# Designing a minibinder for a RusA family protein

The target is a putative RusA family protein from Selenomonadaceae.

Target sequence: MQEPFRFTIYGRPATKKNSSRCFGGRILPSKAYCDYESRFHRQLMDMRKIMEVPHYSCPVSITCHYWLDSKRSFPDLIGLEQATADIISDVYKTDKTLHKKVLKREWILSDDRIIKNWDGSRIVGIDKERPRVEVTIRPLEVTEDEIDPYILRQVEQKSRLF

Starting binder sequence: DDDEDDEEDKENEKFLKALDKILRAIIKELQSIKKNSDDDNIKQGAQQMIDALPHAYYAVAETFREQKEERKKKKKKKKQ

Predicted starting complex, target first:
Amino acid sequence: MQEPFRFTIYGRPATKKNSSRCFGGRILPSKAYCDYESRFHRQLMDMRKIMEVPHYSCPVSITCHYWLDSKRSFPDLIGLEQATADIISDVYKTDKTLHKKVLKREWILSDDRIIKNWDGSRIVGIDKERPRVEVTIRPLEVTEDEIDPYILRQVEQKSRLF
Amino acid sequence: DDDEDDEEDKENEKFLKALDKILRAIIKELQSIKKNSDDDNIKQGAQQMIDALPHAYYAVAETFREQKEERKKKKKKKKQ
Repeated sequence: MQEPFRFTIYGRPATKKNSSRCFGGRILPSKAYCDYESRFHRQLMDMRKIMEVPHYSCPVSITCHYWLDSKRSFPDLIGLEQATADIISDVYKTDKTLHKKVLKREWILSDDRIIKNWDGSRIVGIDKERPRVEVTIRPLEVTEDEIDPYILRQVEQKSRLF
Repeated sequence: DDDEDDEEDKENEKFLKALDKILRAIIKELQSIKKNSDDDNIKQGAQQMIDALPHAYYAVAETFREQKEERKKKKKKKKQ
């Protein structure tokens, strides 16, 4: 588990920024973002069918190299990073009976709070033929001062038998 | 018409399962090559193929999904 995990997701990267209304005046994520998220998730599910995909619950470093298909509607890097973090993190749902969050869907990261840096992440350039994001995830050794106390308590709770 | 749709879906599933099996074997060998080689060019080539191959599966699966949606629209029009 010390070797970095690398994968590529095809499709023009999109951000949640510039949400537009659909019906009834409600604010919803843009169609472009929703389509991107759906395609991202389908490619992750297909990747799992043909290779081992790790699940991280430890601190990680993430490098994302973004390739756009054109300069139109040029996204900001921070928006792309936030979208990536949201898309690859586990999804929780409130259980109405227990009034607690339960795991609905497992992706790659247990929680986006385990991402400690985006080292080397950038919008690399334009590739008209194959817009994509190239993702590299690696475990990161950090000091206890860098660890979210919520994450640390989860690890301690799992270690106790009583 | 329902029998023909069911047969097409069976053939599509059969093809996807065959593709799944082939791609798993290829990716397993590419990962072995990447791990065991001392040549950086070979490692990079293997990684580039590993990055691209899942997209081939997705492209075929997406084509089948689109065809199925078109059949669904066709049935809706006939019902109306």

Every structure and binding effect described here is inferred by computation rather than observed in an experiment.

## 1. D51L

True or false: compared with the starting design, D51L changes predicted binding very little.

Result: False; predicted binding deteriorates. Asp51, on the binder's second helix, forms a salt bridge with the target's Arg6. Leucine has no charge to offer, and the variant finds no reliable placement on the target. Losing that pairing is a plausible cause in this setting. The starting sequence remains the working design.

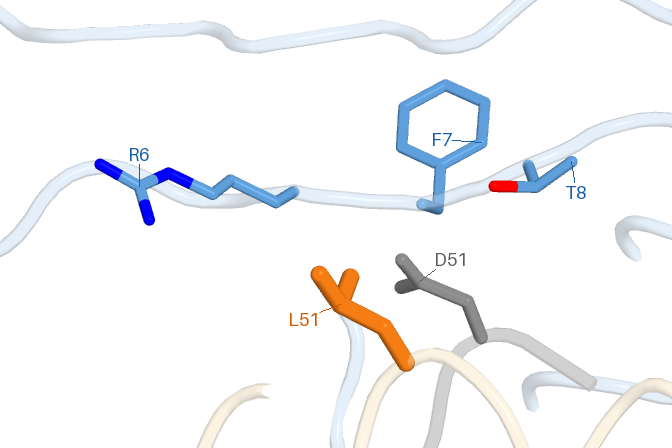
D51L beside the target's Arg6, Phe7 and Thr8, with the old side chain gray, the new one orange and target residues blue. Throughout, dashed lines are the polar contacts of just the one model drawn; the text follows the consensus of the predictions, so the two can differ.

## 2. Y58S

A basic question: what does Y58S do to predicted affinity?

Result: It leaves it about the same. The binder's Tyr58, also on the second helix, rests against the target's Gln43. Serine gives up that packing, but its hydroxyl forms a hydrogen bond with the target's Asp46. One interaction may offset the other. Tyrosine stays.

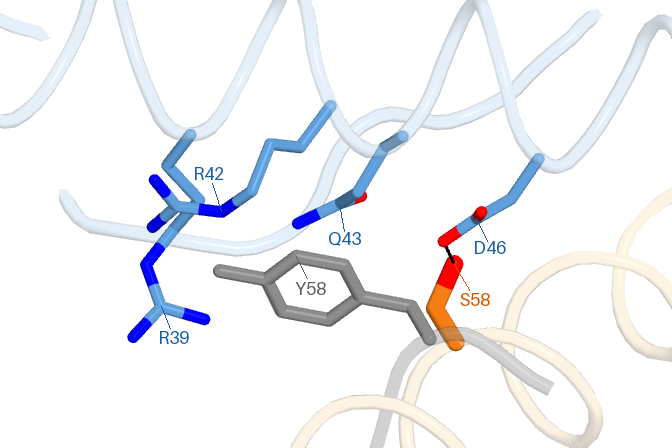
Y58S with the target's Arg39, Arg42, Gln43 and Asp46.

## 3. D20Q

Does D20Q turn the working design into a better or a worse binder?

Result: A far better binder, by prediction. Asp20, on the binder's first helix, only grazes the target's Lys49 and Ile50. Glutamine packs against both and hydrogen-bonds to the backbone of Lys49, although the binder's Tyr57 loses its own hydrogen bond to that residue. The likely advantages are longer reach and an amide that can donate a hydrogen bond. D20Q joins the working design.

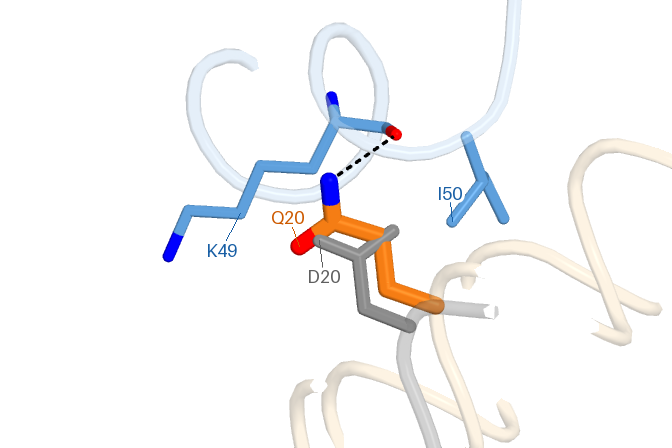
D20Q with the target's Lys49 and Ile50.

## 4. L53H

Does L53H make the binder stickier to the target?

Result: No, it is predicted to be less sticky. Leu53, on the binder's second helix, makes only glancing contact with the target's Ile50, and histidine does the same. The contacts do not explain the decline. Leucine stays.

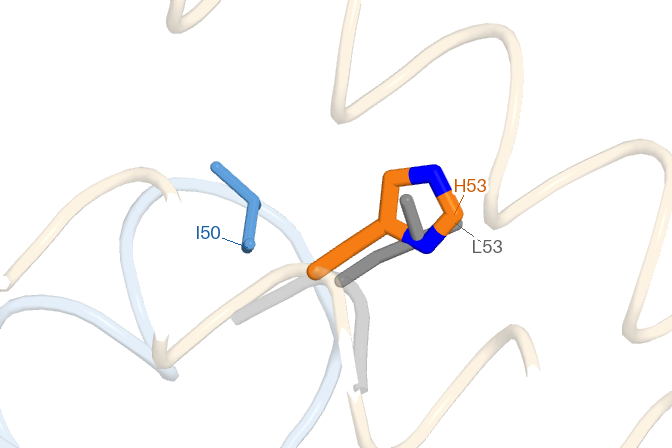
L53H with the target's Ile50.

## 5. Y57H

Would you classify the Y57H variant as affinity-enhancing, affinity-reducing or neutral?

Result: Roughly neutral in the prediction. Tyr57, on the binder's second helix, lies against the target's Asp46 and Lys49, while the smaller histidine ring keeps only Asp46. Nearby, the binder's Tyr58 gains contact with the target's Tyr10, and its Pro54 loses the target's Met47. These changes seem to balance, and the swap is not kept.

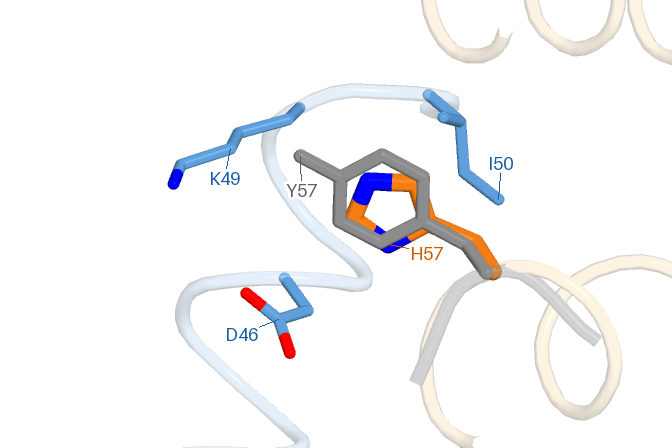
Y57H with the target's Asp46, Lys49 and Ile50.

## 6. L53Q

Briefly: L53Q and binding?

Result: Little predicted effect. Glutamine, like leucine, just brushes the target's Ile50. The binder's Pro54 picks up the target's Met51, while its Gln20 and Gln47 lose their packing against the target's Ile50 and Arg6, respectively. Since glutamine is tolerated, polarity alone cannot explain the earlier histidine result. Leucine stays.

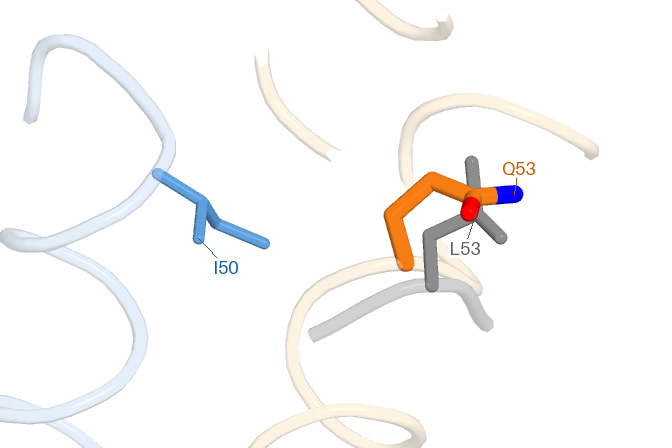
L53Q with the target's Ile50.

## 7. Y58Q

True or false: compared with the working design, Y58Q changes predicted binding very little.

Result: False; predicted binding deteriorates. The binder's Tyr58 now lies against the target's Arg42 and Gln43. Glutamine loses Arg42, packs against Gln43 and Asp46, and hydrogen-bonds to the backbone of Gln43. A new hydrogen bond is thus no guarantee of a gain. Nor is losing the ring a sufficient explanation, because serine is tolerated here. The swap is dropped.

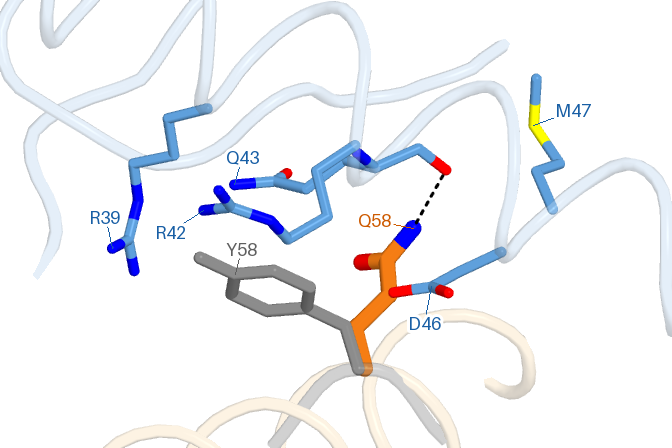
Y58Q with the target's Arg39, Arg42, Gln43, Asp46 and Met47.

## 8. P54V

What does P54V do to predicted affinity for the target?

Result: It raises it. Pro54, within the binder's second helix, sits against the target's Met47 and Ile50. Valine keeps only Ile50, and the binder shifts on the target. Its His55 now reaches the target's Arg130, and its Tyr58 reaches Tyr10 and Asp46. On the first helix, Gln20 loses the target's Lys49 and Ile50, and Leu23 loses Ile50.

Proline lacks the backbone NH that a helix uses for hydrogen bonding. Valine restores it while remaining nonpolar, so the gain may come from a more regular helix or from the new placement. P54V is carried forward.

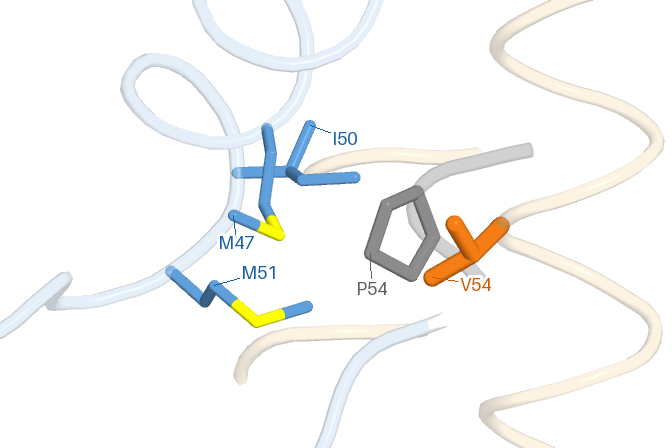
P54V with the target's Met47, Ile50 and Met51.

## 9. Q31D

Would you expect Q31D to make a better or a worse binder?

Result: A better binder, as modelled. Gln31, on the binder's first helix, skims the target's Met51, and aspartate makes no lasting target contact. Elsewhere, however, the binder's Gln20 regains the target's Lys49 and Ile50, and its Leu23 regains Ile50. The benefit appears indirect, perhaps because the first helix settles back against the target. Q31D enters the working design.

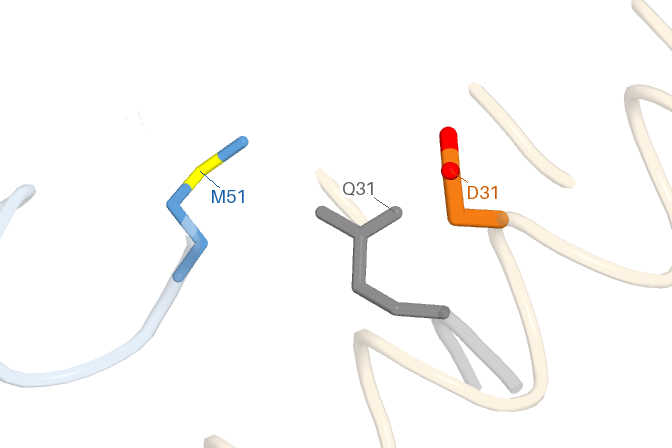
Q31D with the target's Met51.

## 10. Y58S

With Val54 and Asp31 in place, does Y58S make the binder stickier?

Result: No, it is predicted to be about equally sticky. Here the binder's Tyr58 hydrogen-bonds to the backbone of the target's Thr8 and packs against Tyr10, Gln43, Asp46 and Met47. Serine engages only Asp46, through packing and a hydrogen bond.

Meanwhile, the binder's Asp51 gains a hydrogen bond to the target's Thr8 and its Val54 gains Met47, though its Lys35 loses the target's Glu3. The neighbors may be making up for the missing ring. Tyrosine is retained.

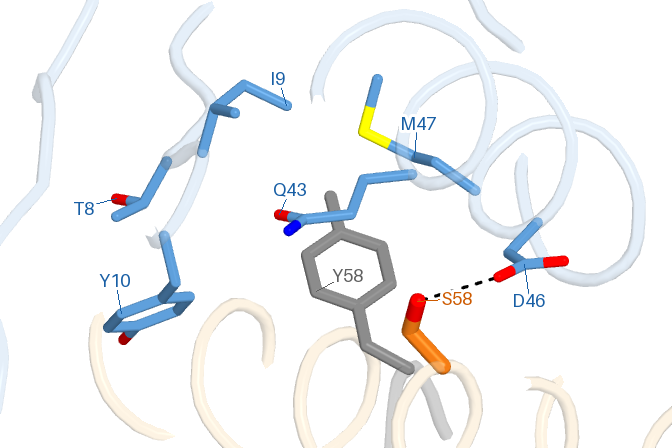
Y58S with the target's Thr8, Ile9, Tyr10, Gln43, Asp46 and Met47.

## 11. Y58H

Is the Y58H variant affinity-enhancing, affinity-reducing or neutral?

Result: Strongly affinity-reducing, by prediction. The binder's Tyr58 starts with the same broad contacts, from the target's Thr8 to Met47, but with histidine no dependable complex emerges. Taking all the swaps here together, one possibility is that tyrosine spans the site and serine is small enough to fit easily, while mid-sized glutamine and histidine place their polar groups awkwardly. Tyrosine stays.

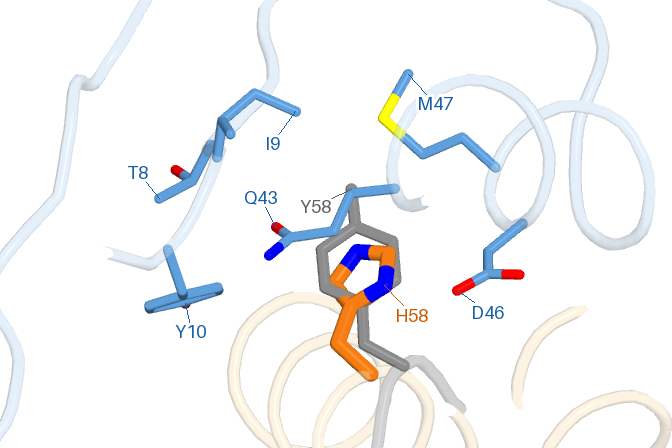
Y58H with the target's Thr8, Ile9, Tyr10, Gln43, Asp46 and Met47.

## 12. Q20R

In short: Q20R and binding?

Result: It severely impairs predicted binding. The binder's Gln20 nestles against the target's Lys49 and Ile50. Arginine loses that packing and brings a positive charge near the positive Lys49. The binder's Leu23, Lys35 and Gln47 also lose contact with the target's Ile50, Glu3 and Arg6, respectively. Repulsion is a likely cause. Of the residues tried here, neutral glutamine seems to reach the target without being pushed away, and it stays.

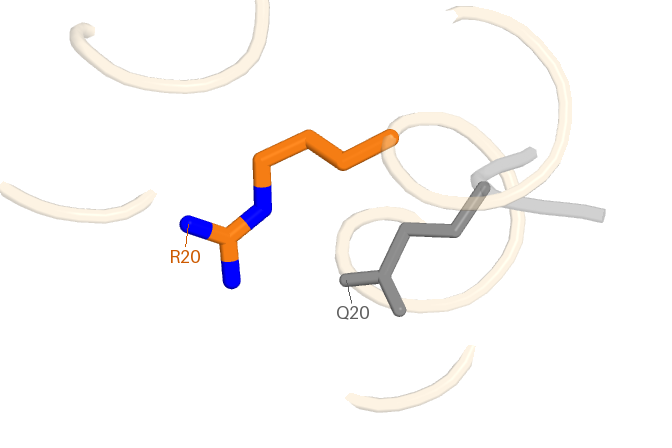
Q20R, with the old binder laid onto the new pose and no target residue close enough to be drawn.

## 13. I27M+K35R

True or false: I27M+K35R changes the working design's predicted binding very little.

Result: True. Both swaps lie on the binder's first helix. Ile27 packs against the target's Ile50, and the longer methionine reaches Met51 as well. Lys35 rests against the target's Glu3, which arginine hardly touches.

The binder's Arg24 gains the target's Lys49 and its own Ile50 gains the target's Met51, while its Val54 loses the target's Ile50. The two swaps could cancel or could each do little. Neither is kept.

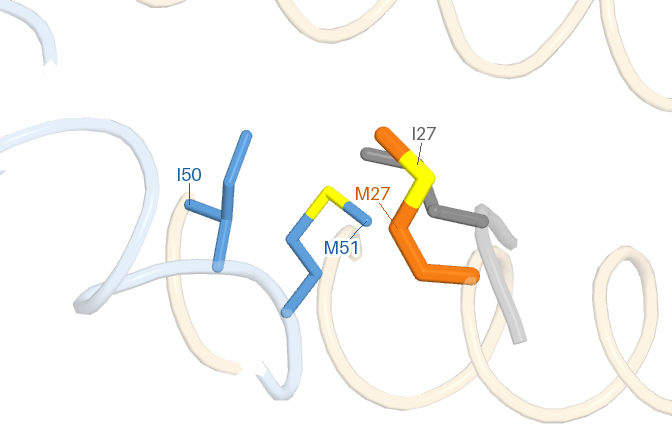
I27M with the target's Ile50 and Met51.

## 14. Q44E+D51L

What does Q44E+D51L do to predicted affinity?

Result: It raises it. On the binder's second helix, Gln44 has no persistent target contact, whereas glutamate forms a salt bridge with the target's Arg6. Asp51 by now only brushes the target's Thr8 and Tyr10, and leucine packs against its Phe7, a suitably hydrophobic partner. The binder's Val54 gains the target's Met47, while its Tyr58 loses the hydrogen bond to Thr8 and the packing against Tyr10 and Asp46.

Why does D51L fare differently than in the first variant? There it removes a salt bridge to Arg6; here Asp51 no longer makes one, and Glu44 supplies it. That is a plausible reading, but the swaps arrive together in an altered binder, so neither can take the credit alone. Both are carried forward.

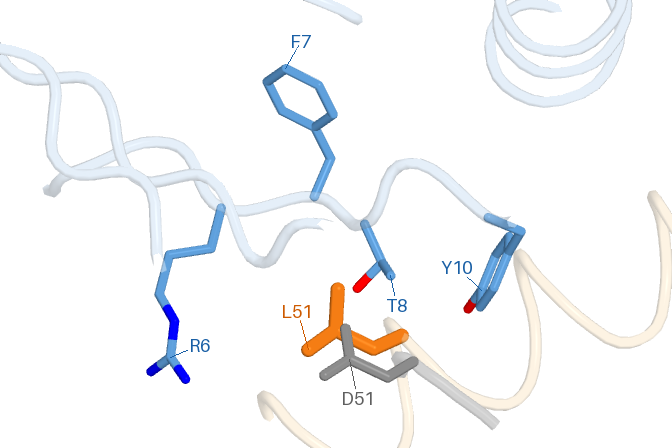
D51L with the target's Arg6, Phe7, Thr8 and Tyr10.

## 15. H55I

Does H55I make this a better or a worse binder?

Result: A far worse binder, by prediction. His55, on the binder's second helix, lies against the target's Tyr10. With isoleucine, the binder has no convincing position on the target. A flat, polar ring may suit that tyrosine in a way a branched hydrocarbon cannot. Histidine stays.

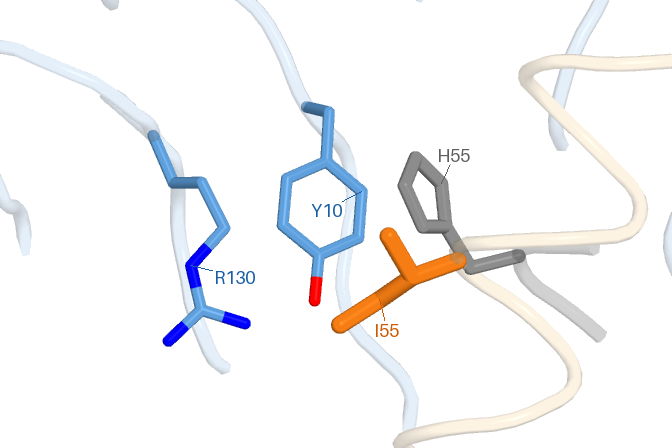
H55I with the target's Tyr10 and Arg130.

## 16. Y58S

With Glu44 and Leu51 present, does Y58S make the binder stickier?

Result: No, its predicted grip is about the same. The binder's Tyr58 packs against the target's Gln43, while serine touches and hydrogen-bonds to Asp46. The exchange is again roughly even, and tyrosine is retained.

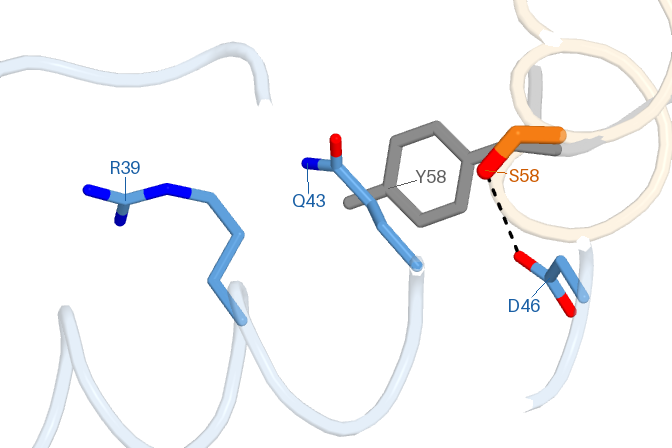
Y58S with the target's Arg39, Gln43 and Asp46.

## What the target wants from a binder

The best design carries D20Q+Q31D+Q44E+D51L+P54V. It is predicted to bind far better than the start, with a confidently modelled interface.

Final binder sequence: DDDEDDEEDKENEKFLKALQKILRAIIKELDSIKKNSDDDNIKEGAQQMILALVHAYYAVAETFREQKEERKKKKKKKKQ

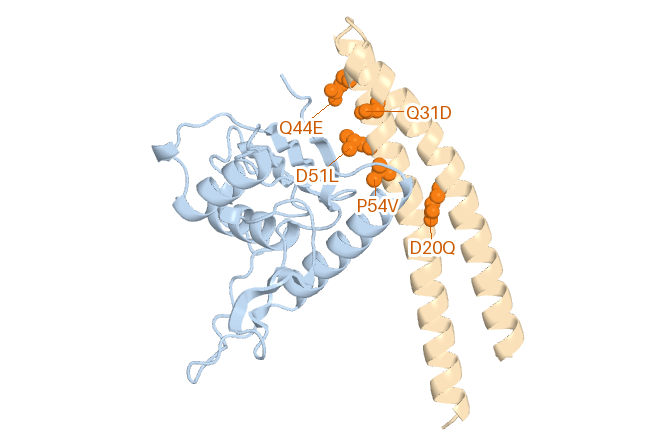
The whole final complex, with the target pale blue, the binder pale orange and the side chains that differ from the start as orange spheres.

The predictions favor a nonpolar core around the target's Met47, Ile50 and Met51. The binder's Leu23, Ile27, Val54 and Tyr57 gather around the target's Ile50, with Val54 also meeting Met47 and the binder's own Ile50 meeting Met51. Valine is preferred to proline at binder position 54. At the edge, position 20 favors neutral glutamine against the target's Lys49 and Ile50, while the binder's Arg24 makes the hydrogen bond to the Lys49 backbone in the final model. Asp31 appears to help indirectly.

Along the target's strand, the predictions favor an acidic partner for Arg6 together with a hydrophobic one for Phe7, supplied by Glu44 and Leu51, and a histidine at binder position 55 against Tyr10. Binder position 58 accepts tyrosine against the target's Gln43 or serine bonded to Asp46. The binder's Glu62 and Arg65 pair with the target's Arg42 and Asp46, respectively, though Arg65 also sits near the like-charged Arg42 and neither position is tested.

In the binder, the predictions argue against arginine at 20, histidine at 53, isoleucine at 55, glutamine or histidine at 58, and removing the acidic partner of the target's Arg6 without supplying another.